The target is stage VI sporulation protein F from an Acholeplasmataceae bacterium, possibly a single domain of it: MNIGKIINLMAQNNINPEQVFALVERIKNSDLKDETNLREIIEEVSKIAGKKLDKQKEEQLIKKLVNEGVDEDLFEML

The starting design is an 86-residue minibinder: DEIDALEEILREATRALERVRRRGGGGEDEEEARRLLAIARRIFDFVREEEEEDEDVAFIAALLAFPFIMAVFDIVEAIKKKEKNQ

Folding the sequences together gives this model.
Amino acid sequence: MNIGKIINLMAQNNINPEQVFALVERIKNSDLKDETNLREIIEEVSKIAGKKLDKQKEEQLIKKLVNEGVDEDLFEML
Amino acid sequence: DEIDALEEILREATRALERVRRRGGGGEDEEEARRLLAIARRIFDFVREEEEEDEDVAFIAALLAFPFIMAVFDIVEAIKKKEKNQ
């Protein structure tokens, strides 16, 4: 498992991995069909990263994540 | 680099969940894990569409996708503990 590369990326950017791992429980406990919940998680990650997506990119990402639940079933048939 | 590492972790999570499915699945837990995995895959696909332009976007996306993938592994481990119980 190549988790170490992502953890090294966090360390290089002065990101506390505990903040990212805390999101795991939040994700598991959130209704992810709701754009508001996805937006909050995306904004928390941006805050942790100290970087910001422009609003256009953020909205595109939210719509991608909420929009196509059906398409994921198609990928699974591969 | 970061996208390659994310893609490999995504593939490992996919394989882990498929192994659970082959053993008779975890029911409700398996469906949740599949939903989370799909979200992680969509984040990865989003990065591929934008990868040429913005390293900050790629970094944020990797940090975003990572906890979704970890949640999948957590659920898989919980399912495996239930199966291992007998």

The site is mostly helical, with a hydrophobic stretch that includes target Ile6, Met10, Val20, Phe21, Val24, Ile27 and Val45, bordered by lysines. The binder's third helix lies along this stretch. Its first helix meets the target's N-terminus, and its second covers target Leu32 and the segment from Lys57 to Glu68.

Nothing here is measured in a lab: structures and outcomes alike are computed. Each candidate is built on the baseline, the best design so far, and compared with it.

## Candidate 1

With Arg34Thr + Leu36Phe + Ile60Leu, predicted affinity is essentially unchanged. In helix 2, Thr34 only grazes the target, while Phe36 adds target Lys28 and Leu32 to its predecessor's contact with Ile27. In helix 3, Leu60 keeps the target's Lys51 to Leu53 loop and gains Val45, but neighbouring binder Phe59 loses Ala49 and Lys51. Gains and losses may cancel, and the baseline stays.

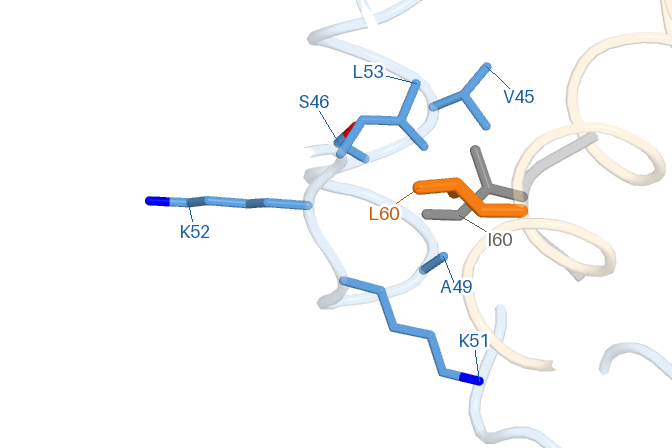
Ile60Leu near target Val45, Lys51, Lys52 and Leu53, with the old side chain gray, the new one orange and target residues blue. Each close-up shows one of several predicted models, with close polar atoms joined by dashes; the text counts only contacts that most of the models share.

## Candidate 2

After Phe68Ser + Met70Val, the binder is predicted to hold on more loosely. In helix 3, Phe68 rests on target Ile27, which serine scarcely reaches. Val70 touches target Val24 but gives up methionine's contacts with Ile3 and Phe21. Shorter side chains probably leave this hydrophobic surface less well covered, and the pair is dropped.

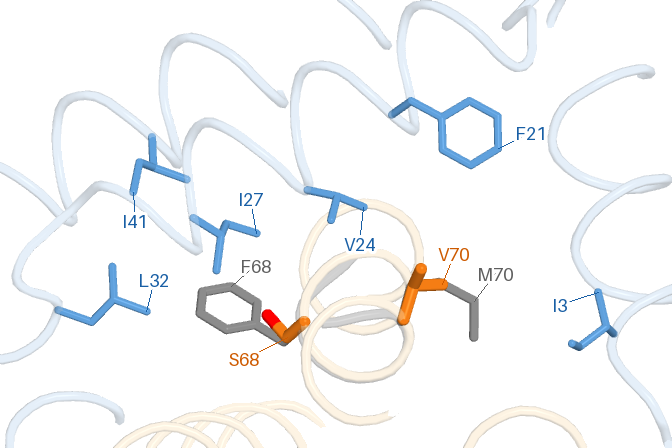
Met70Val and Phe68Ser with target Ile3, Phe21, Val24 and Ile27.

## Candidate 3

Leu64Ala is probably tighter than the baseline, according to the model. Leucine here in helix 3 lies against target Ile42 and Val45, while alanine keeps only Val45. Lost contacts do not explain a gain, though a smaller side chain may let the helix seat more comfortably. This becomes the baseline.

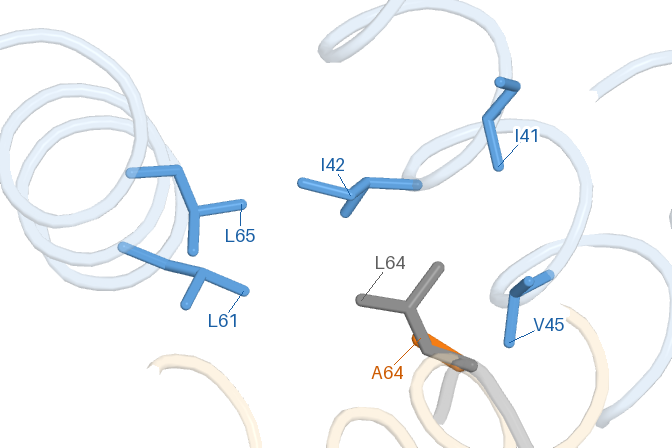
Leu64Ala beside target Ile42 and Val45.

## Candidate 4

Ile39Leu is predicted to bind as well as the baseline. Either isomer in helix 2 sits against target Leu32 and Leu65, so this spot seems indifferent to where the side chain branches. The baseline stays.

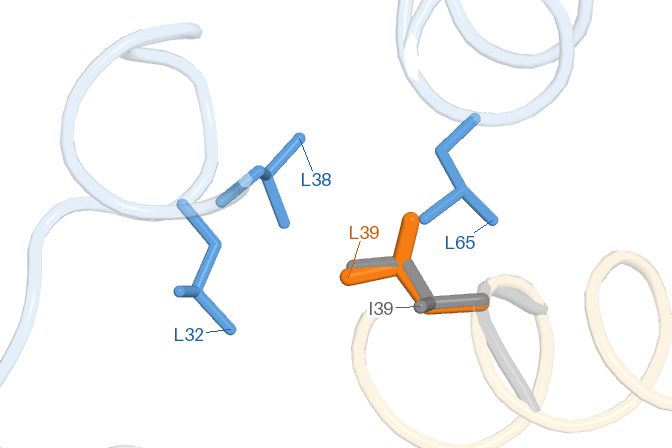
Ile39Leu with target Leu32, Leu38 and Leu65.

## Candidate 5

The set Ile39Leu + Glu49Asp + Glu50Ile underperforms the baseline in the prediction. Leu39 keeps the same partners, but helix 2 loses its salt bridges: the shorter Asp49 hardly reaches target Lys64, and Ile50 lets go of Lys57. The binder also shifts on the target. Since Ile39Leu alone is neutral, the loss probably comes from one or both glutamate changes. The set is dropped.

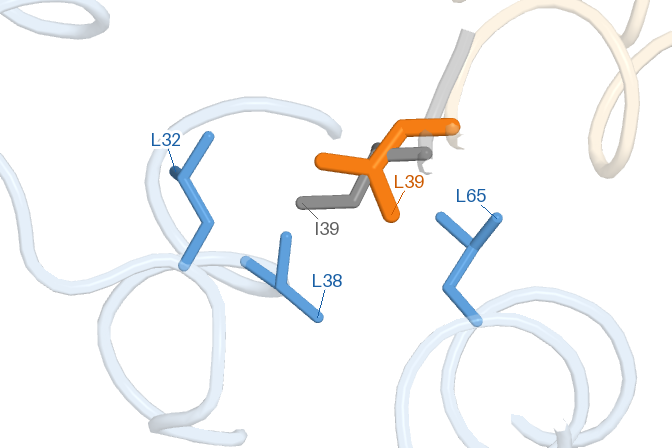
Ile39Leu near target Leu32 and Leu65.

## Candidate 6

The binder carrying Ala5Phe + Glu32Tyr + Arg42His shows a predicted loss of affinity. Phe5 in helix 1 now leans on target Lys5 and Ile6. Tyr32 in helix 2, replacing a marginal contact, hydrogen-bonds to the backbone of target Ile27 and Ser30. His42 trades arginine's salt bridge with target Glu68 for a backbone hydrogen bond and leaves Leu65. The added contacts do not pay off, and nothing is kept.

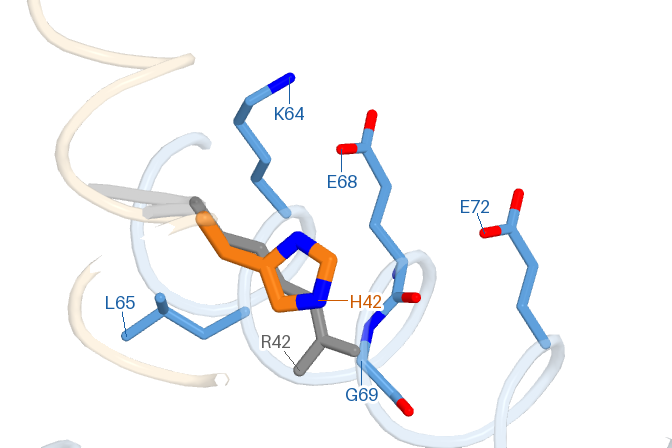
Arg42His with target Lys64, Leu65 and Glu68.

## Candidate 7

After Asp1Tyr + Glu8Gln, the modelled grip is looser. The binder's first residue goes from brushing target Lys5 to having no stable partner, while Gln8 preserves the hydrogen bond to target Asn2. These contacts explain little, although removing negative charge near a lysine could matter. The baseline stays.

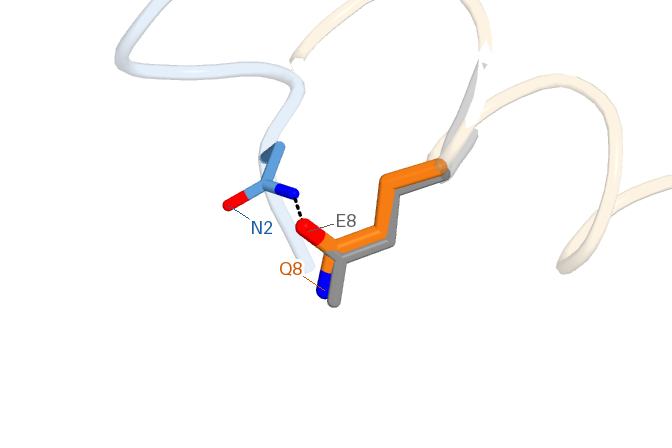
Glu8Gln beside target Asn2.

## Candidate 8

Phe59Arg + Pro67Tyr + Ala71Asp is probably far looser, and the model cannot place the binder with confidence. In the baseline's helix 3, Phe59 contacts target Asn13, Ile15 and Lys51, Pro67 sits among Val20, Leu23, Val24 and Ile27, and Ala71 meets Lys28. New charges and a bulky ring plausibly disrupt this largely apolar face, but no single change can be blamed. All are discarded.

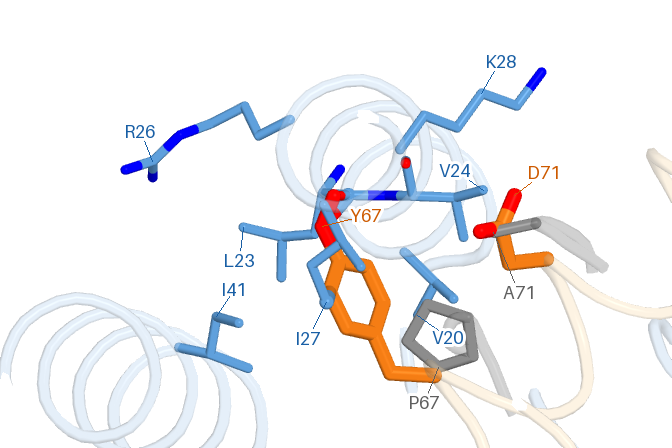
Pro67Tyr and Ala71Asp with target Val20, Leu23, Val24, Ile27 and Lys28.

## Candidate 9

Asp1Glu + Pro67Leu is expected to bind about as well as the baseline. Glu1, like aspartate, only skims target Lys5. Leu67 keeps target Val20, Leu23 and Val24 but misses Ile27, so the patch appears to accept a larger aliphatic residue without rewarding this one. The baseline stays.

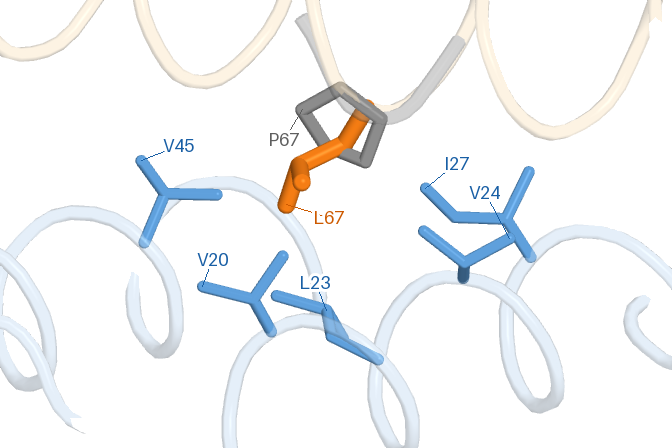
Pro67Leu among target Val20, Leu23, Val24 and Ile27.

## Candidate 10

The pair Asp1Ser + Pro67Ile outperforms the baseline in the prediction. Ser1 has no lasting contact, whereas Ile67 retains all of proline's partners, including the target Ile27 that leucine misses. Isoleucine also restores a backbone NH within helix 3, but so does leucine, making shape the likelier explanation. Neither change is tested alone, and both enter the baseline.

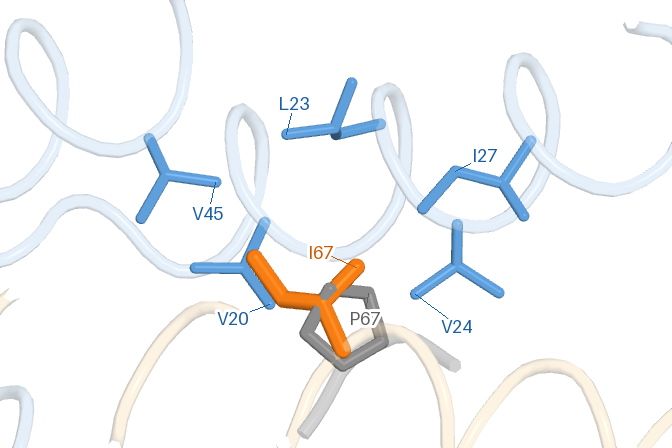
Pro67Ile among target Val20, Leu23, Val24 and Ile27.

## Candidate 11

With Ile39Leu + Glu53Arg + Phe59Leu, the binder gains predicted affinity. Leu39 again contacts target Leu32 and Leu65. Leu59 keeps target Asn13, Ile15 and Lys51 and exchanges Ala49 for Leu9. Arg53, in helix 2, replaces a salt bridge to target Lys57 with a nearby like charge, which hardly explains a gain. A better fit at position 59 is plausible but unproven. All three are carried forward.

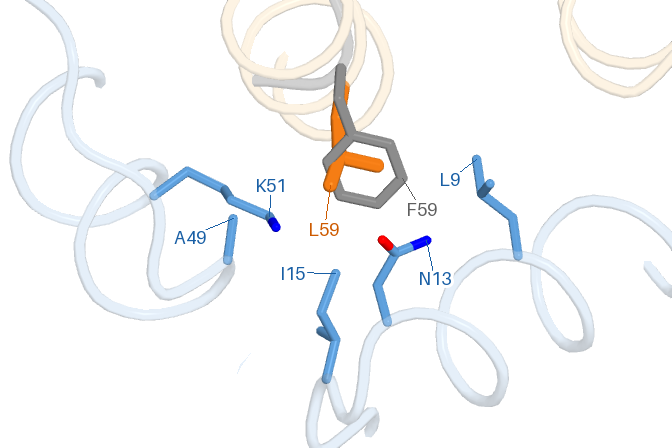
Phe59Leu with target Leu9, Asn13, Ile15, Ala49 and Lys51.

## Candidate 12

After Leu6Trp, the binder is predicted to hold on far more loosely. Leucine in helix 1 touches target Ile6, and tryptophan reaches Leu9 as well. However, binder Leu59 loses that same Leu9, and binder Phe66 loses Met10. The large ring seems to disturb its neighbours' packing, and it is not kept.

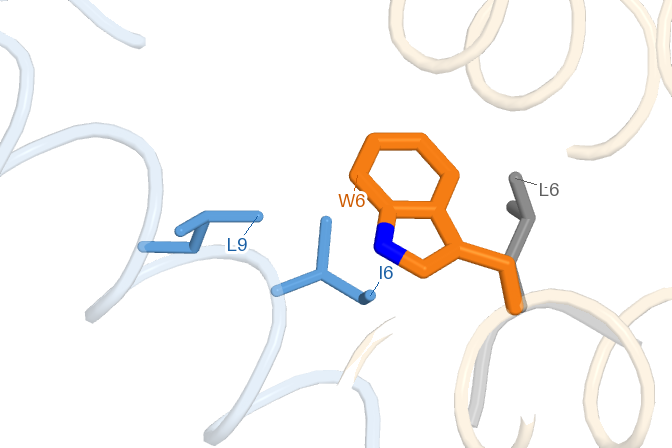
Leu6Trp against target Ile6 and Leu9.

## Candidate 13

Glu12Asp + Ile43Val is probably indistinguishable from the baseline in modelled affinity. Asp12 in helix 1 all but loses target Met1, while Val43 in helix 2 still reaches Leu65. Both positions apparently tolerate losing a carbon. The baseline stays.

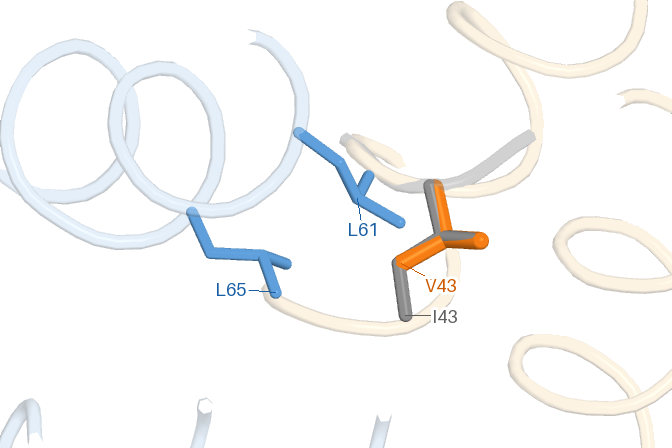
Ile43Val near target Leu61 and Leu65.

## Candidate 14

Phe46His + Asp56Tyr is predicted to bind far worse, with no reliable placement on the target. In the baseline, Phe46 in helix 2 covers target Gln60, Leu61 and Lys64, and Asp56 in helix 3 pairs with Lys51. A more polar ring and a missing salt bridge could each be costly. Both changes are dropped.

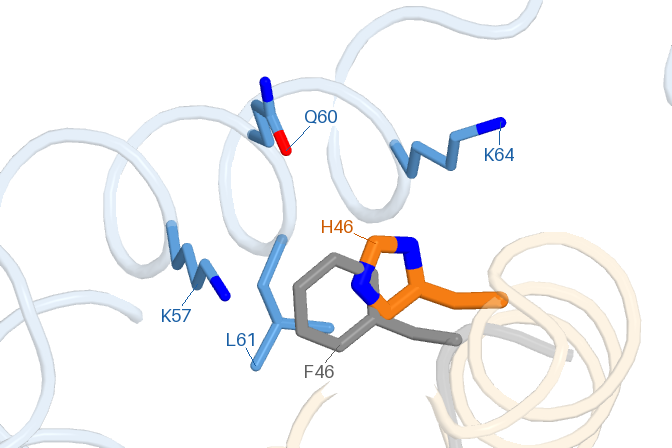
Phe46His with target Lys57, Gln60, Leu61 and Lys64.

## Candidate 15

The pair Asp56Gly + Leu63Met falls far short of the baseline in the prediction. Gly56 gives up the salt bridge to target Lys51, and glycine may also weaken helix 3. Met63 keeps target Ile15, Val45 and Ala49 but swaps Met10 for Ile48. Asp56 is again missing from a much poorer design, which suggests it matters without isolating it. The baseline stays.

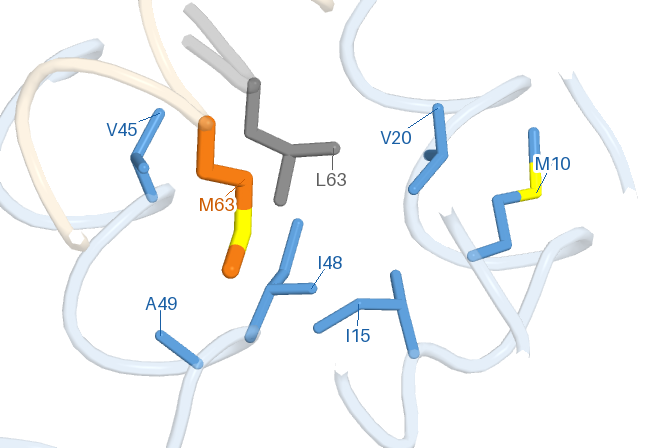
Leu63Met among target Met10, Ile15, Val45, Ile48 and Ala49.

## Candidate 16

The binder carrying Phe66Tyr + Ile67Leu shows a large loss of predicted affinity. Phe66 nestles among target Ile3, Ile6, Met10, Val20 and Phe21, whereas tyrosine holds none of them steadily. Leu67 loses target Val20 and Ile27. Because leucine was tolerated in place of proline, I suspect mainly the hydroxyl, a poor match for an apolar pocket. Neither change is kept.

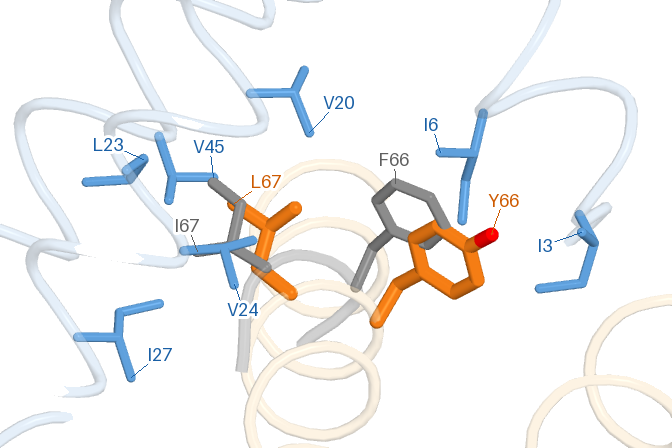
Ile67Leu and Phe66Tyr with target Ile3, Ile6, Val20, Leu23, Val24 and Ile27.

## Candidate 17

After Glu12Arg + Phe46Trp, the predicted hold is looser. Arg12 loses target Met1. Trp46 keeps target Leu61 and Lys64 but trades Gln60 for Lys57, against which binder Glu50 no longer packs. The larger ring may intrude on its neighbour, though the arginine could also contribute. The baseline stays.

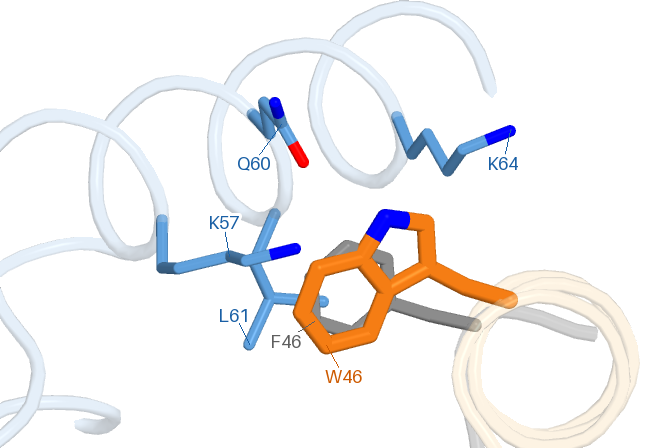
Phe46Trp with target Lys57, Gln60, Leu61 and Lys64.

## Candidate 18

Glu2Asp + Leu6Lys + Glu50Leu is probably far looser, by the model's estimate. Asp2 loses target Lys5 and barely reaches Leu9, and binder Lys6 abandons target Ile6. Leu50 still touches target Lys57 but cannot form a salt bridge. Helix 1 sheds further contacts, consistent with position 6 needing a modestly sized hydrophobe. The set is discarded.

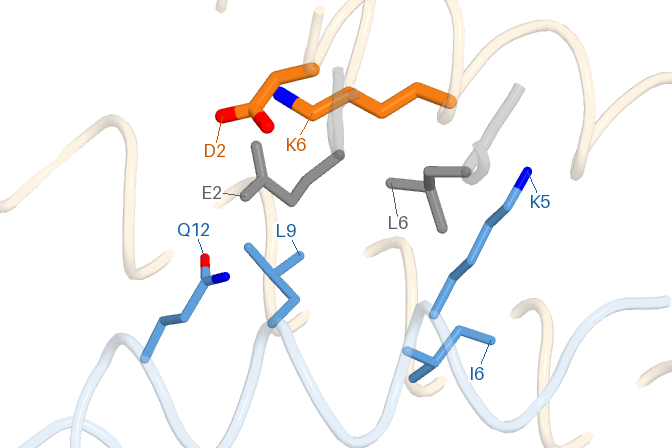
Glu2Asp and Leu6Lys near target Lys5, Ile6 and Leu9.

## Candidate 19

Ser1Ala + Asp74Ser is predicted to bind far worse. Position 1 stays at the fringe of target Lys5. In helix 3, Ser74 reduces the salt bridge with target Lys28 to a hydrogen bond, while removing a like charge near Glu25. The lost ion pair is the likelier cause, though local contacts hardly account for so large a drop. Neither change is kept.

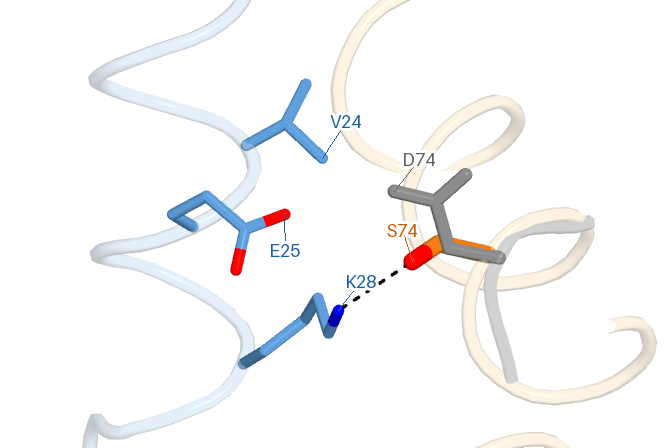
Asp74Ser with target Val24, Glu25 and Lys28.

## The best design

Candidate 11 is the best overall, carrying Asp1Ser + Ile39Leu + Glu53Arg + Phe59Leu + Leu64Ala + Pro67Ile. It is predicted to bind far better than the starting design, with a confidently modelled interface.

Its sequence is: SEIDALEEILREATRALERVRRRGGGGEDEEEARRLLALARRIFDFVREEEERDEDVALIAALAAFIFIMAVFDIVEAIKKKEKNQ

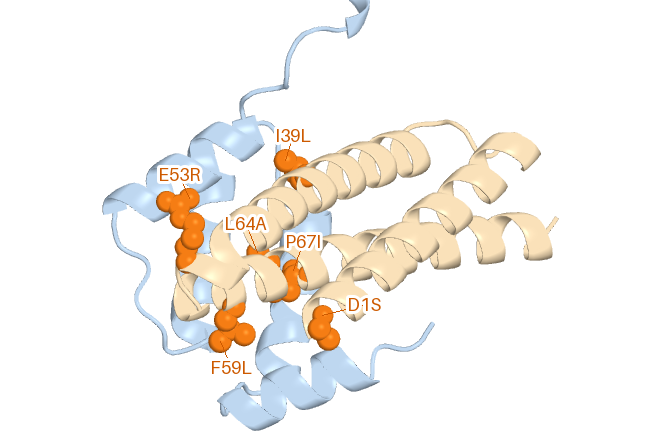
The final complex, with the target pale blue, the binder pale orange and side chains that differ from the start as orange spheres.

## What this target wants

The predictions favor a well-fitted hydrophobic face on binder helix 3: Leu59 by target Leu9 and Ile15, Leu63 by Met10 and Val45, Phe66 in the pocket around Ile6 and Phe21, and Ile67 spanning Val20 to Ile27. Binder Phe68 and Met70 extend this face, while position 64 does better with alanine than leucine. On the flanking helices, they favor Leu6 against target Ile6, Phe46 over target Leu61, and aliphatic residues at 39 and 43, where close substitutes are tolerated.

Around the rim, they favor binder Glu49, Glu50, Asp56 and Asp74, paired with target Lys64, Lys57, Lys51 and Lys28 respectively. Not every salt bridge is needed, since the one from binder position 53 disappears in an improved design.

The changes to avoid are tryptophan at binder position 6, polar or charged groups on the hydrophobic face, and removal of those rim acids. Only the first is tested alone, so the others are inferences from combined changes. Throughout, the predictions favor fit over added bulk.